# Designing a nanobody against a DciA family protein

The target is a DciA family protein from Streptomycetaceae.

Target sequence: MSLRTPEWFAPLDRWWLPAVGQDLARNVTPLGLDGQDRLHLTCSTRVWQIQTRLLEQPLTTRVNRCTPQTVAGIVAHVAGQR

Starting nanobody, numbered sequentially along the chain: QVQLVESGGGLVQAGGSLRLSCAASGLTFSDYKMGWFRQAPGKEREFVAAIMVSGITFYADSVKGRFTISRDNSKNTQYLQMNSLKPEDTAVYYCAASGPGGGLRPGKVQYWGQGTQVTVSS

A model of the two together, with the target as the first chain:
Amino acid sequence: MSLRTPEWFAPLDRWWLPAVGQDLARNVTPLGLDGQDRLHLTCSTRVWQIQTRLLEQPLTTRVNRCTPQTVAGIVAHVAGQR
Amino acid sequence: QVQLVESGGGLVQAGGSLRLSCAASGLTFSDYKMGWFRQAPGKEREFVAAIMVSGITFYADSVKGRFTISRDNSKNTQYLQMNSLKPEDTAVYYCAASGPGGGLRPGKVQYWGQGTQVTVSS
Repeated sequence: MSLRTPEWFAPLDRWWLPAVGQDLARNVTPLGLDGQDRLHLTCSTRVWQIQTRLLEQPLTTRVNRCTPQTVAGIVAHVAGQR
Repeated sequence: QVQLVESGGGLVQAGGSLRLSCAASGLTFSDYKMGWFRQAPGKEREFVAAIMVSGITFYADSVKGRFTISRDNSKNTQYLQMNSLKPEDTAVYYCAASGPGGGLRPGKVQYWGQGTQVTVSS
């Protein structure tokens, strides 16, 4: 997979932390955007992956209040997993 | 129904300052991403500054430290304070707004103003 990091993407504490809060940001980290403008995330555990997937729509809405580019959705991965 | 009207443009000497305003009707600014773009003759429209629904701001590298975007939701107005102006800042400046289904990428902006001319003489 090929991910892009637009110039607004860094630093994450400017937009990601305000969008999702400390608890989620501590365990879930944005990686970049794919060709369909979905936000790819790496999760510290499978529990966080499952919870993040269940919350896709509210998380997407919260992110879109904080970013200049509209994110079309999320794709959650577990760190170090295929 | 949505209208964005820019004001505050004009002629200014290099090193000077201008404050642009963009007043909106038909939308509530607190629900929209707001921004400024500019277009110089013969060039494509380029991003200048944005303020998100959350209040987070973004700036083009060429204007960081010199320009400040802000908004006053009670007046349904956003502002661009432009300091230390340079001749290369000469352009038509456009107010931009996008709701939940849009963005502030070129081509994804939902509403544009008509533009206000800023001319910086040396």

Every structure and every effect on binding described here comes from computation, not from measurement.

## CDR2 and the target's Cys66

Q: What does the change F58Y, in the nanobody's CDR2, do?

A: Predicted affinity increases greatly. Phe58 lies against target Trp8 and Pro68. Tyr58 keeps those contacts, reaches target Arg14 and hydrogen-bonds to the backbone of target Cys66. The added hydroxyl probably anchors a ring that already fits. This design becomes the template, the running best on which further changes are made.

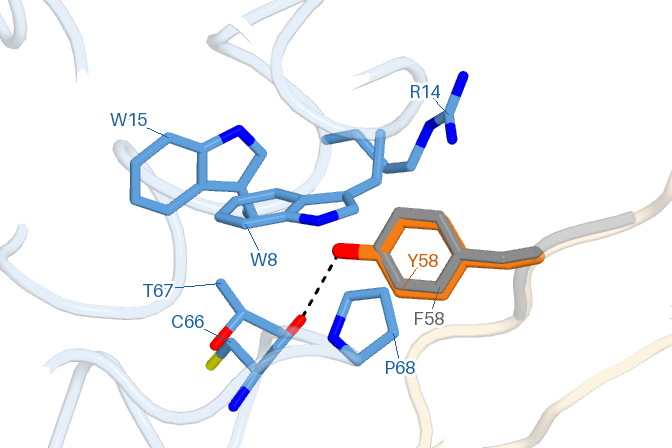
F58Y with target Trp8, Arg14, Cys66 and Pro68, showing the old side chain in gray, the new one in orange and target residues in blue. The close-ups each come from a single predicted structure, whose polar contacts are dashed; the text counts only contacts that most of the models share.

## CDR2 and CDR3 along the target's helix and loop

Q: How does the template respond to S54Q in CDR2 together with G101Q in CDR3?

A: Predicted affinity decreases. Ser54 hydrogen-bonds to the backbone of target Arg65, whereas Gln54 only rests against target Cys66. Gln101 bonds to target Thr61 and Asn64, but the nanobody's Val53 loses its bond to Arg65, and its Lys33 and Gly102 lose theirs to target Thr70. The new bonds apparently fail to compensate, though neither change can be blamed alone.

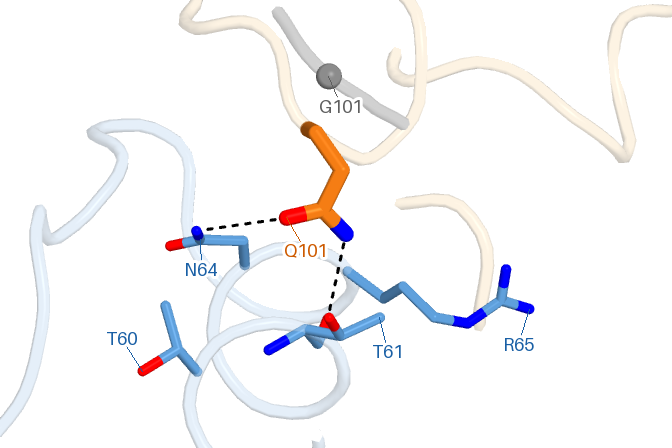
G101Q with target Thr61, Asn64 and Arg65, the old binder superimposed on the new pose.

Q: What follows from L104N in CDR3?

A: It is predicted to be severely damaging. Leu104 shares a backbone-to-backbone hydrogen bond with target Pro68, while Asn104 touches the proline without that bond. The nanobody's Lys33 also loses its bond to target Thr70, and its Arg105 leaves target Gln69. A nonpolar side chain may help hold CDR3 in place.

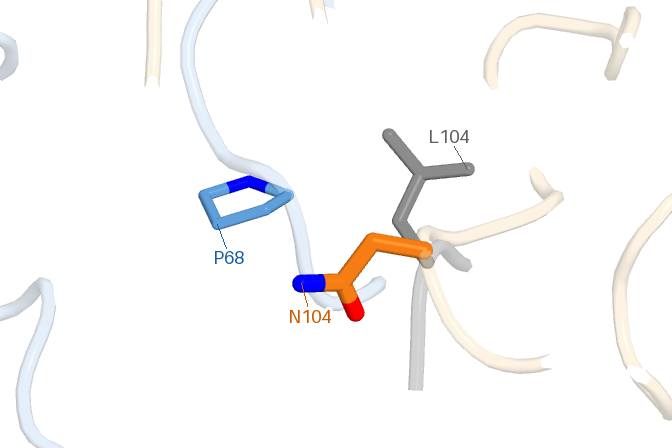
L104N beside target Pro68.

Q: What about G102M with L104F, both in CDR3?

A: The pair is predicted to be damaging. Phe104 keeps the backbone bond to target Pro68 and lies against its ring, but Met102 lacks the bond that Gly102 makes to target Thr70. Lys33 and Arg105 of the nanobody again lose Thr70 and Gln69, respectively. The loop may shift, but the responsible change is not isolated.

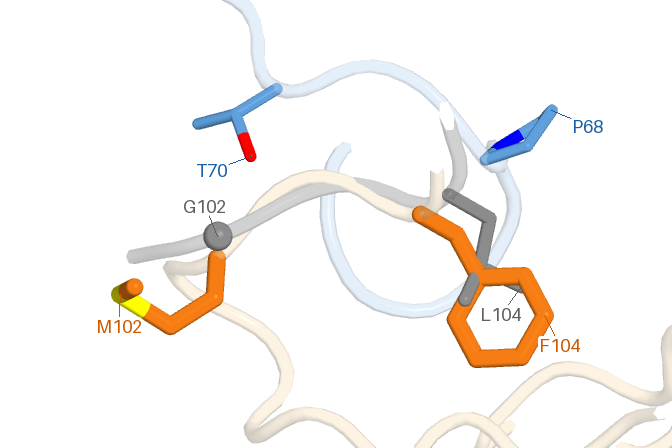
L104F and G102M with target Pro68 and Thr70.

## CDR2 against the target's nonpolar surface

Q: How does the design with M52L fare?

A: Predicted affinity decreases sharply. The nanobody's Met52 nestles against target Cys66, Thr67 and Pro68. With leucine, no reliable complex is modelled, so there are no new contacts to compare. Both residues are hydrophobic, which suggests that shape matters here.

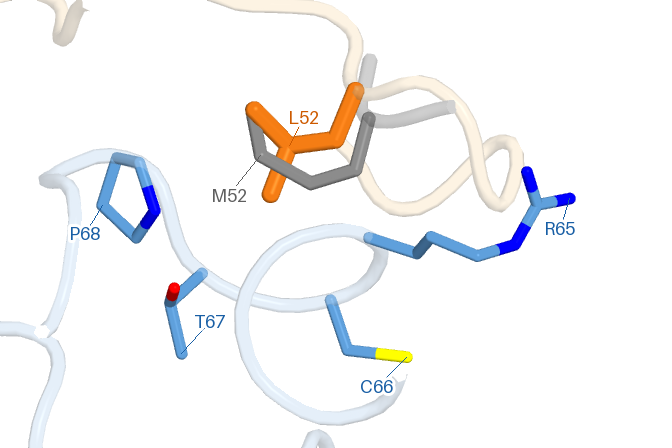
M52L with target Cys66, Thr67 and Pro68.

Q: What is the effect of I56L in CDR2?

A: Predicted affinity decreases. In the template, Ile56 touches target Arg14, Trp15, Pro18 and Cys66, and Leu56 retains only Trp15 and Cys66. Moving the branch one carbon farther from the backbone seems to spoil the fit against the target helix that carries Arg14 and Pro18.

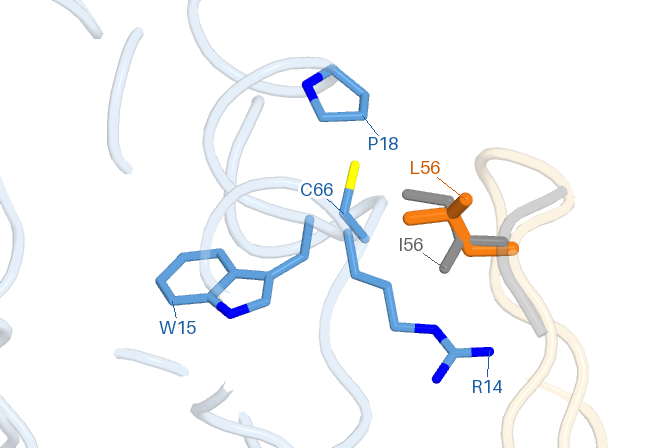
I56L with target Arg14, Trp15, Pro18 and Cys66.

Q: And T57H, at the next nanobody position?

A: It is predicted to be tolerated, with about the same affinity. Threonine and histidine both just graze target Arg14, so this side chain probably contributes little. The template keeps Thr57.

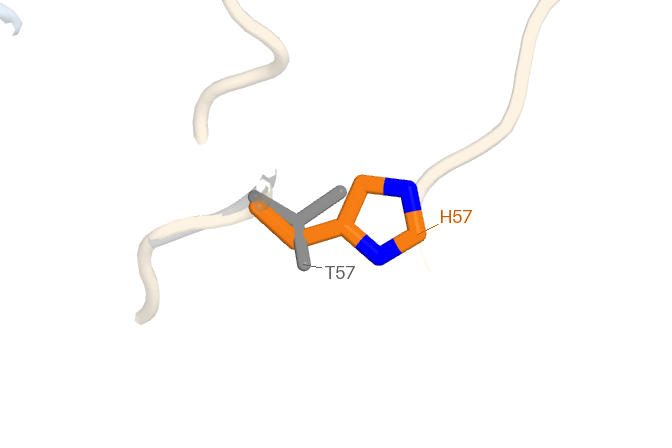
T57H, with no target residue near enough to be drawn.

Q: What happens when I56P and Y58D are combined in CDR2?

A: Predicted affinity decreases steeply, and the complex cannot be modelled with confidence. The design gives up both Ile56 and Tyr58, which together cover target Trp8, Arg14, Trp15, Pro18, Cys66 and Pro68. Proline constrains the backbone and aspartate puts a charge in place of a ring, so either or both could be responsible.

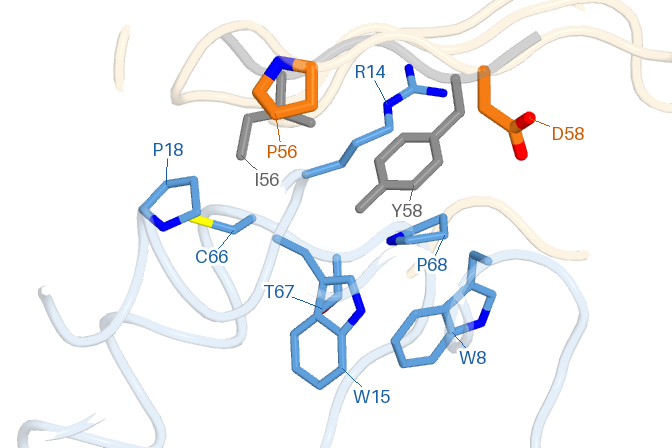
Y58D and I56P with target Trp8, Arg14, Trp15, Pro18, Cys66 and Pro68.

Q: What does Y58R do to the template?

A: The change is predicted to be highly damaging. Arg58 still touches target Trp8 and Pro68 and bonds to the Trp8 backbone, but it loses the bond to target Cys66 and brings positive charge close to target Arg14. The nanobody's Thr57 gains a backbone bond to Arg14, while its Ile56 loses that residue and its Lys33 loses target Thr70. Charge repulsion and the missing ring are plausible causes.

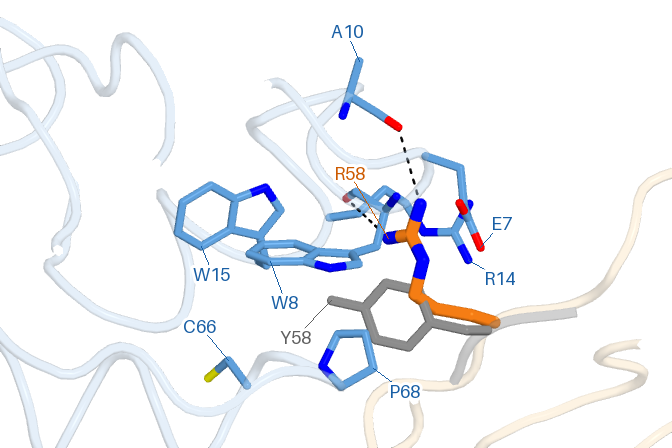
Y58R with target Trp8, Arg14, Cys66 and Pro68.

Q: What results from Y58W in CDR2 plus P100I in CDR3?

A: Predicted affinity decreases. Trp58 keeps target Trp8, Pro68 and the bond to Cys66, and trades Arg14 for Pro11 and Trp15. Ile100 reaches target Asn64 and Arg65, where Pro100 only brushes Thr70, and the nanobody's Thr57 gains a backbone bond to Arg14. These contacts do not explain the decrease, and the two changes cannot be separated.

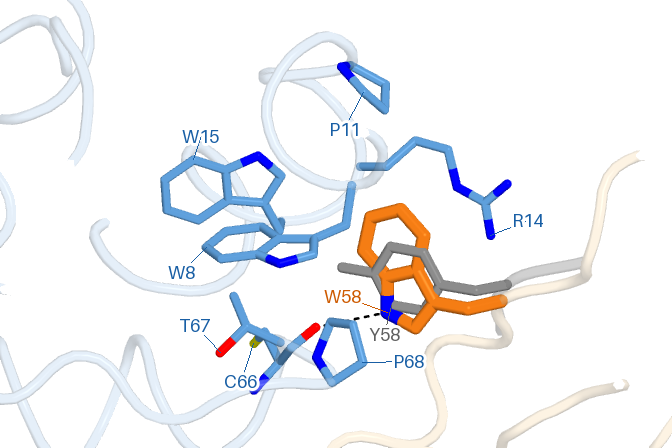
Y58W with target Trp8, Pro11, Arg14, Trp15, Cys66 and Pro68.

Q: How does M52G in CDR2 compare with the template?

A: A large decrease in affinity is predicted, with no dependable binding arrangement. Glycine has no side chain to lay against target Cys66, Thr67 and Pro68, so it probably leaves a gap and may also loosen CDR2.

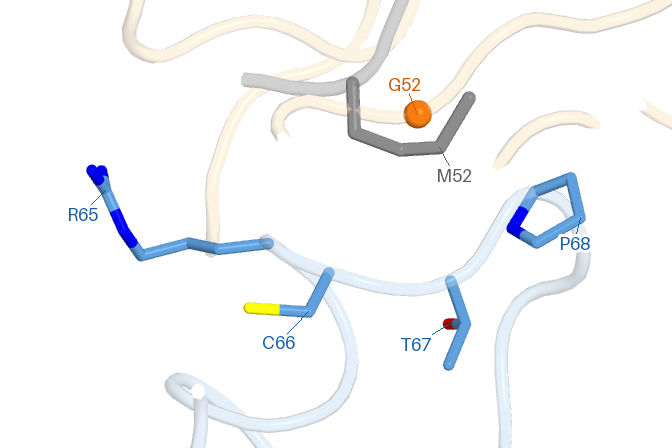
M52G with target Cys66, Thr67 and Pro68.

Q: What about M52V at the same position?

A: This change is predicted to be advantageous. Val52 touches the same target residues as methionine, Cys66, Thr67 and Pro68, although the nanobody's Lys33 loses its bond to target Thr70. The contacts alone do not explain the gain, but compact valine may fill the space with less flexibility than methionine and avoid the awkward shape of leucine. The template now carries F58Y and M52V.

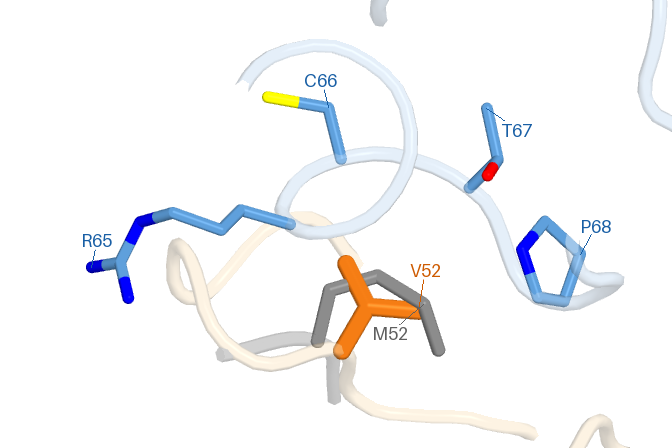
M52V with target Cys66, Thr67 and Pro68.

## CDR3 and CDR2 around the target's Arg65 to Thr70

Q: What does G103I in CDR3 do?

A: Predicted affinity decreases greatly. Gly103 only skims target Pro68, Gln69 and Thr70. Ile103 presses against Gln69 and Thr70, and the nanobody's Gly101 gains a backbone bond to Thr70, but its Arg105 loses both Gln69 and a salt bridge with target Asp37. The loop may depend on glycine's small size or backbone freedom here.

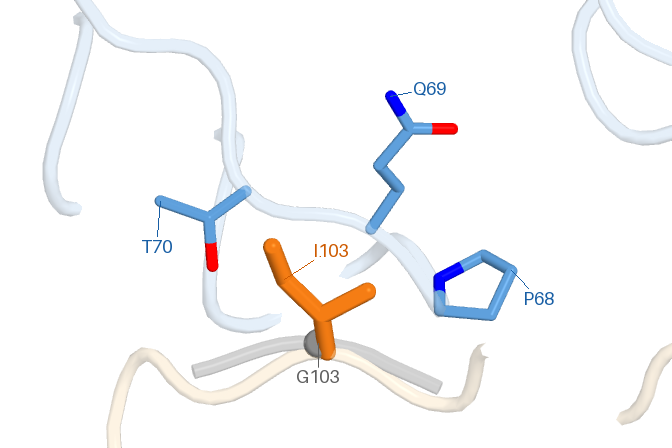
G103I with target Pro68, Gln69 and Thr70.

Q: How does a design with V52I in CDR2 and G102F in CDR3 fare?

A: The combination is predicted to be severely damaging, and it yields no trustworthy model of the complex. In the template, Val52 sits against target Cys66, Thr67 and Pro68, and the Gly102 backbone bonds to target Thr70. Both changes add bulk, and this design alone cannot tell their effects apart.

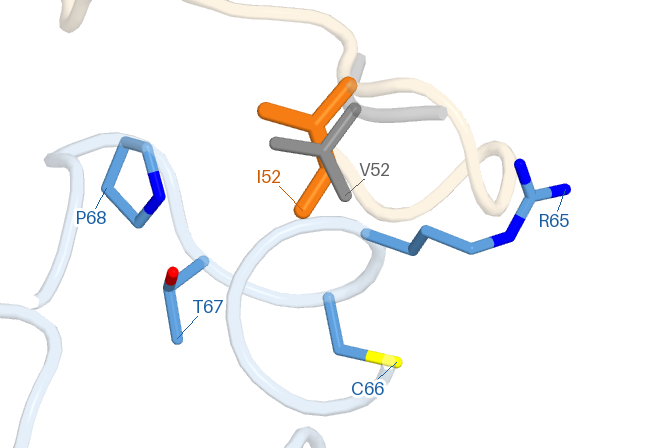
V52I with target Cys66, Thr67 and Pro68.

Q: What is the outcome of P100H in CDR3?

A: Predicted affinity is essentially unchanged. Pro100 makes only glancing contact with target Thr70, and His100 has no consistent partner on the target, so there seems to be little to gain or lose. The template keeps proline.

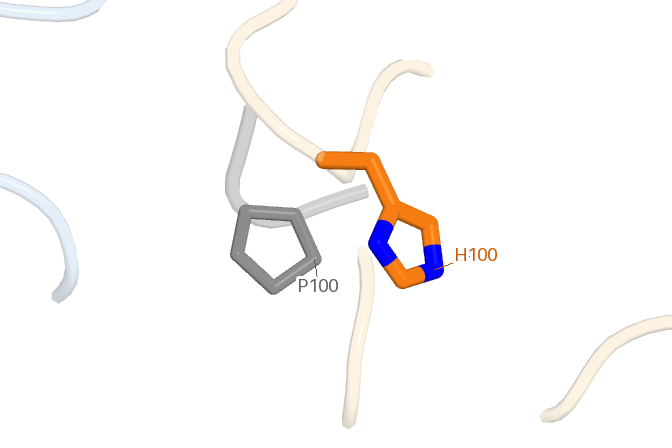
P100H, with no target residue close enough to be shown.

Q: What does G102F do by itself?

A: It is predicted to be tolerated, leaving affinity about level, and is not carried forward. Phe102 preserves the backbone hydrogen bond to target Thr70. This points to V52I as the likely problem in the earlier pair, alone or in combination. One extra methyl group may be too much where Val52 meets the target.

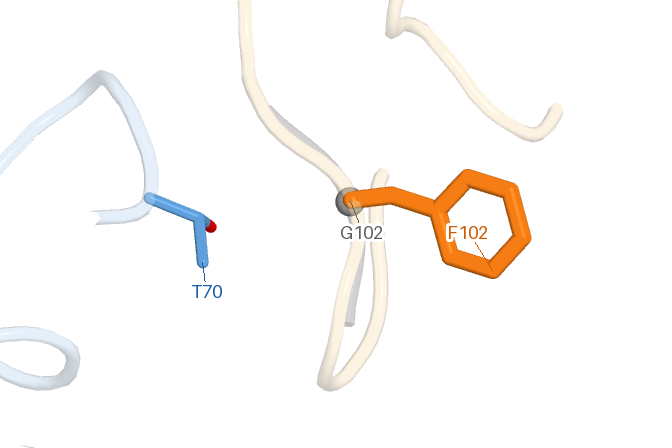
G102F beside target Thr70.

Q: What comes of V53Q in CDR2 together with R105K in CDR3?

A: Predicted affinity increases. Like Val53, Gln53 lies against target Arg65 and bonds to it through its own backbone, though the bond is no longer backbone to backbone. Lys105 stays against target Gln69 and near the like charge of target Arg4, but lacks arginine's salt bridge with target Asp37. The nanobody's Leu104 gains a backbone bond to Gln69, so CDR3 may sit more snugly. Neither change can be credited alone, and both enter the template.

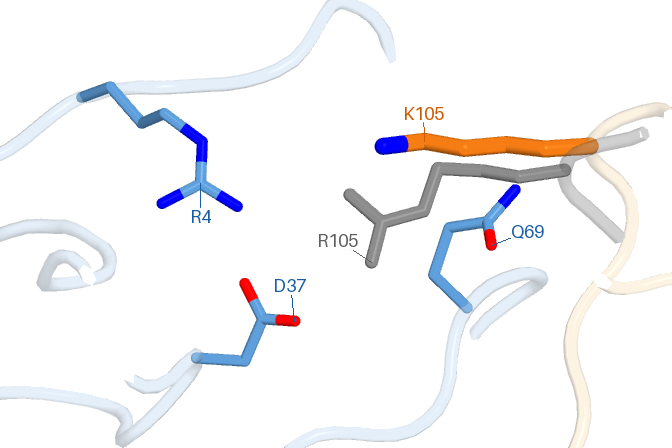
R105K with target Arg4, Asp37 and Gln69.

## The whole interface

The best design combines M52V, V53Q, F58Y and R105K. Its predicted affinity is far higher than that of the starting nanobody, and its interface is modelled with confidence.

Final sequence: QVQLVESGGGLVQAGGSLRLSCAASGLTFSDYKMGWFRQAPGKEREFVAAIVQSGITYYADSVKGRFTISRDNSKNTQYLQMNSLKPEDTAVYYCAASGPGGGLKPGKVQYWGQGTQVTVSS

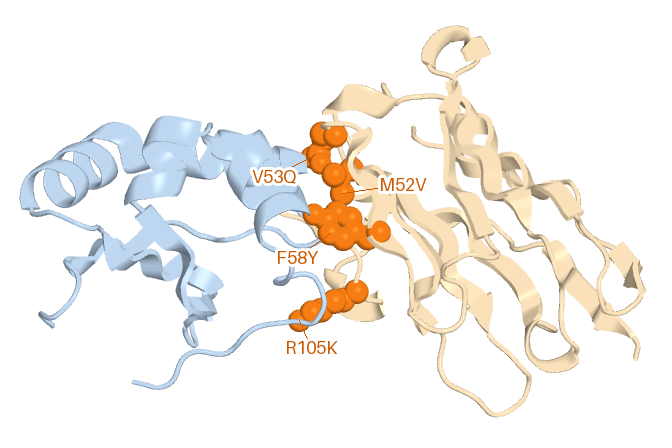
The final complex, with the target in pale blue, the nanobody in pale orange and the side chains that differ from the start as orange spheres.

The predictions favor a binder that grips the target from Asn64 to Thr70, largely through hydrogen bonds involving backbone atoms, and covers the neighboring surface of Trp8, Arg14 and Pro18.

CDR2 supplies most of the close fit. At nanobody position 58, the models prefer tyrosine, with a ring for target Trp8 and Pro68 and a hydroxyl for the Cys66 backbone. Position 52 favors compact valine, with methionine workable, and position 56 favors isoleucine over leucine. Ser54 and Gln53 hold target Arg65, helped by Ser30 in CDR1, while Lys33 bonds to the backbone of target Asn64 and Thr67. These are worth preserving, although none is tested alone.

In CDR3, the predictions favor glycine at 103 and leucine at 104, with backbone bonds from position 102 to target Thr70 and from position 104 to target Pro68 and Gln69. Lysine serves at 105 alongside Gln53, even without the salt bridge. There is some latitude elsewhere, with histidine tolerated at nanobody position 57 or 100 and phenylalanine at 102.

The predictions argue against leucine, glycine and probably isoleucine at nanobody position 52, positive charge at 58 beside target Arg14, a bulky branched residue at 103 and polar asparagine at 104. They also give little reward for new contacts that come at the cost of the existing fit.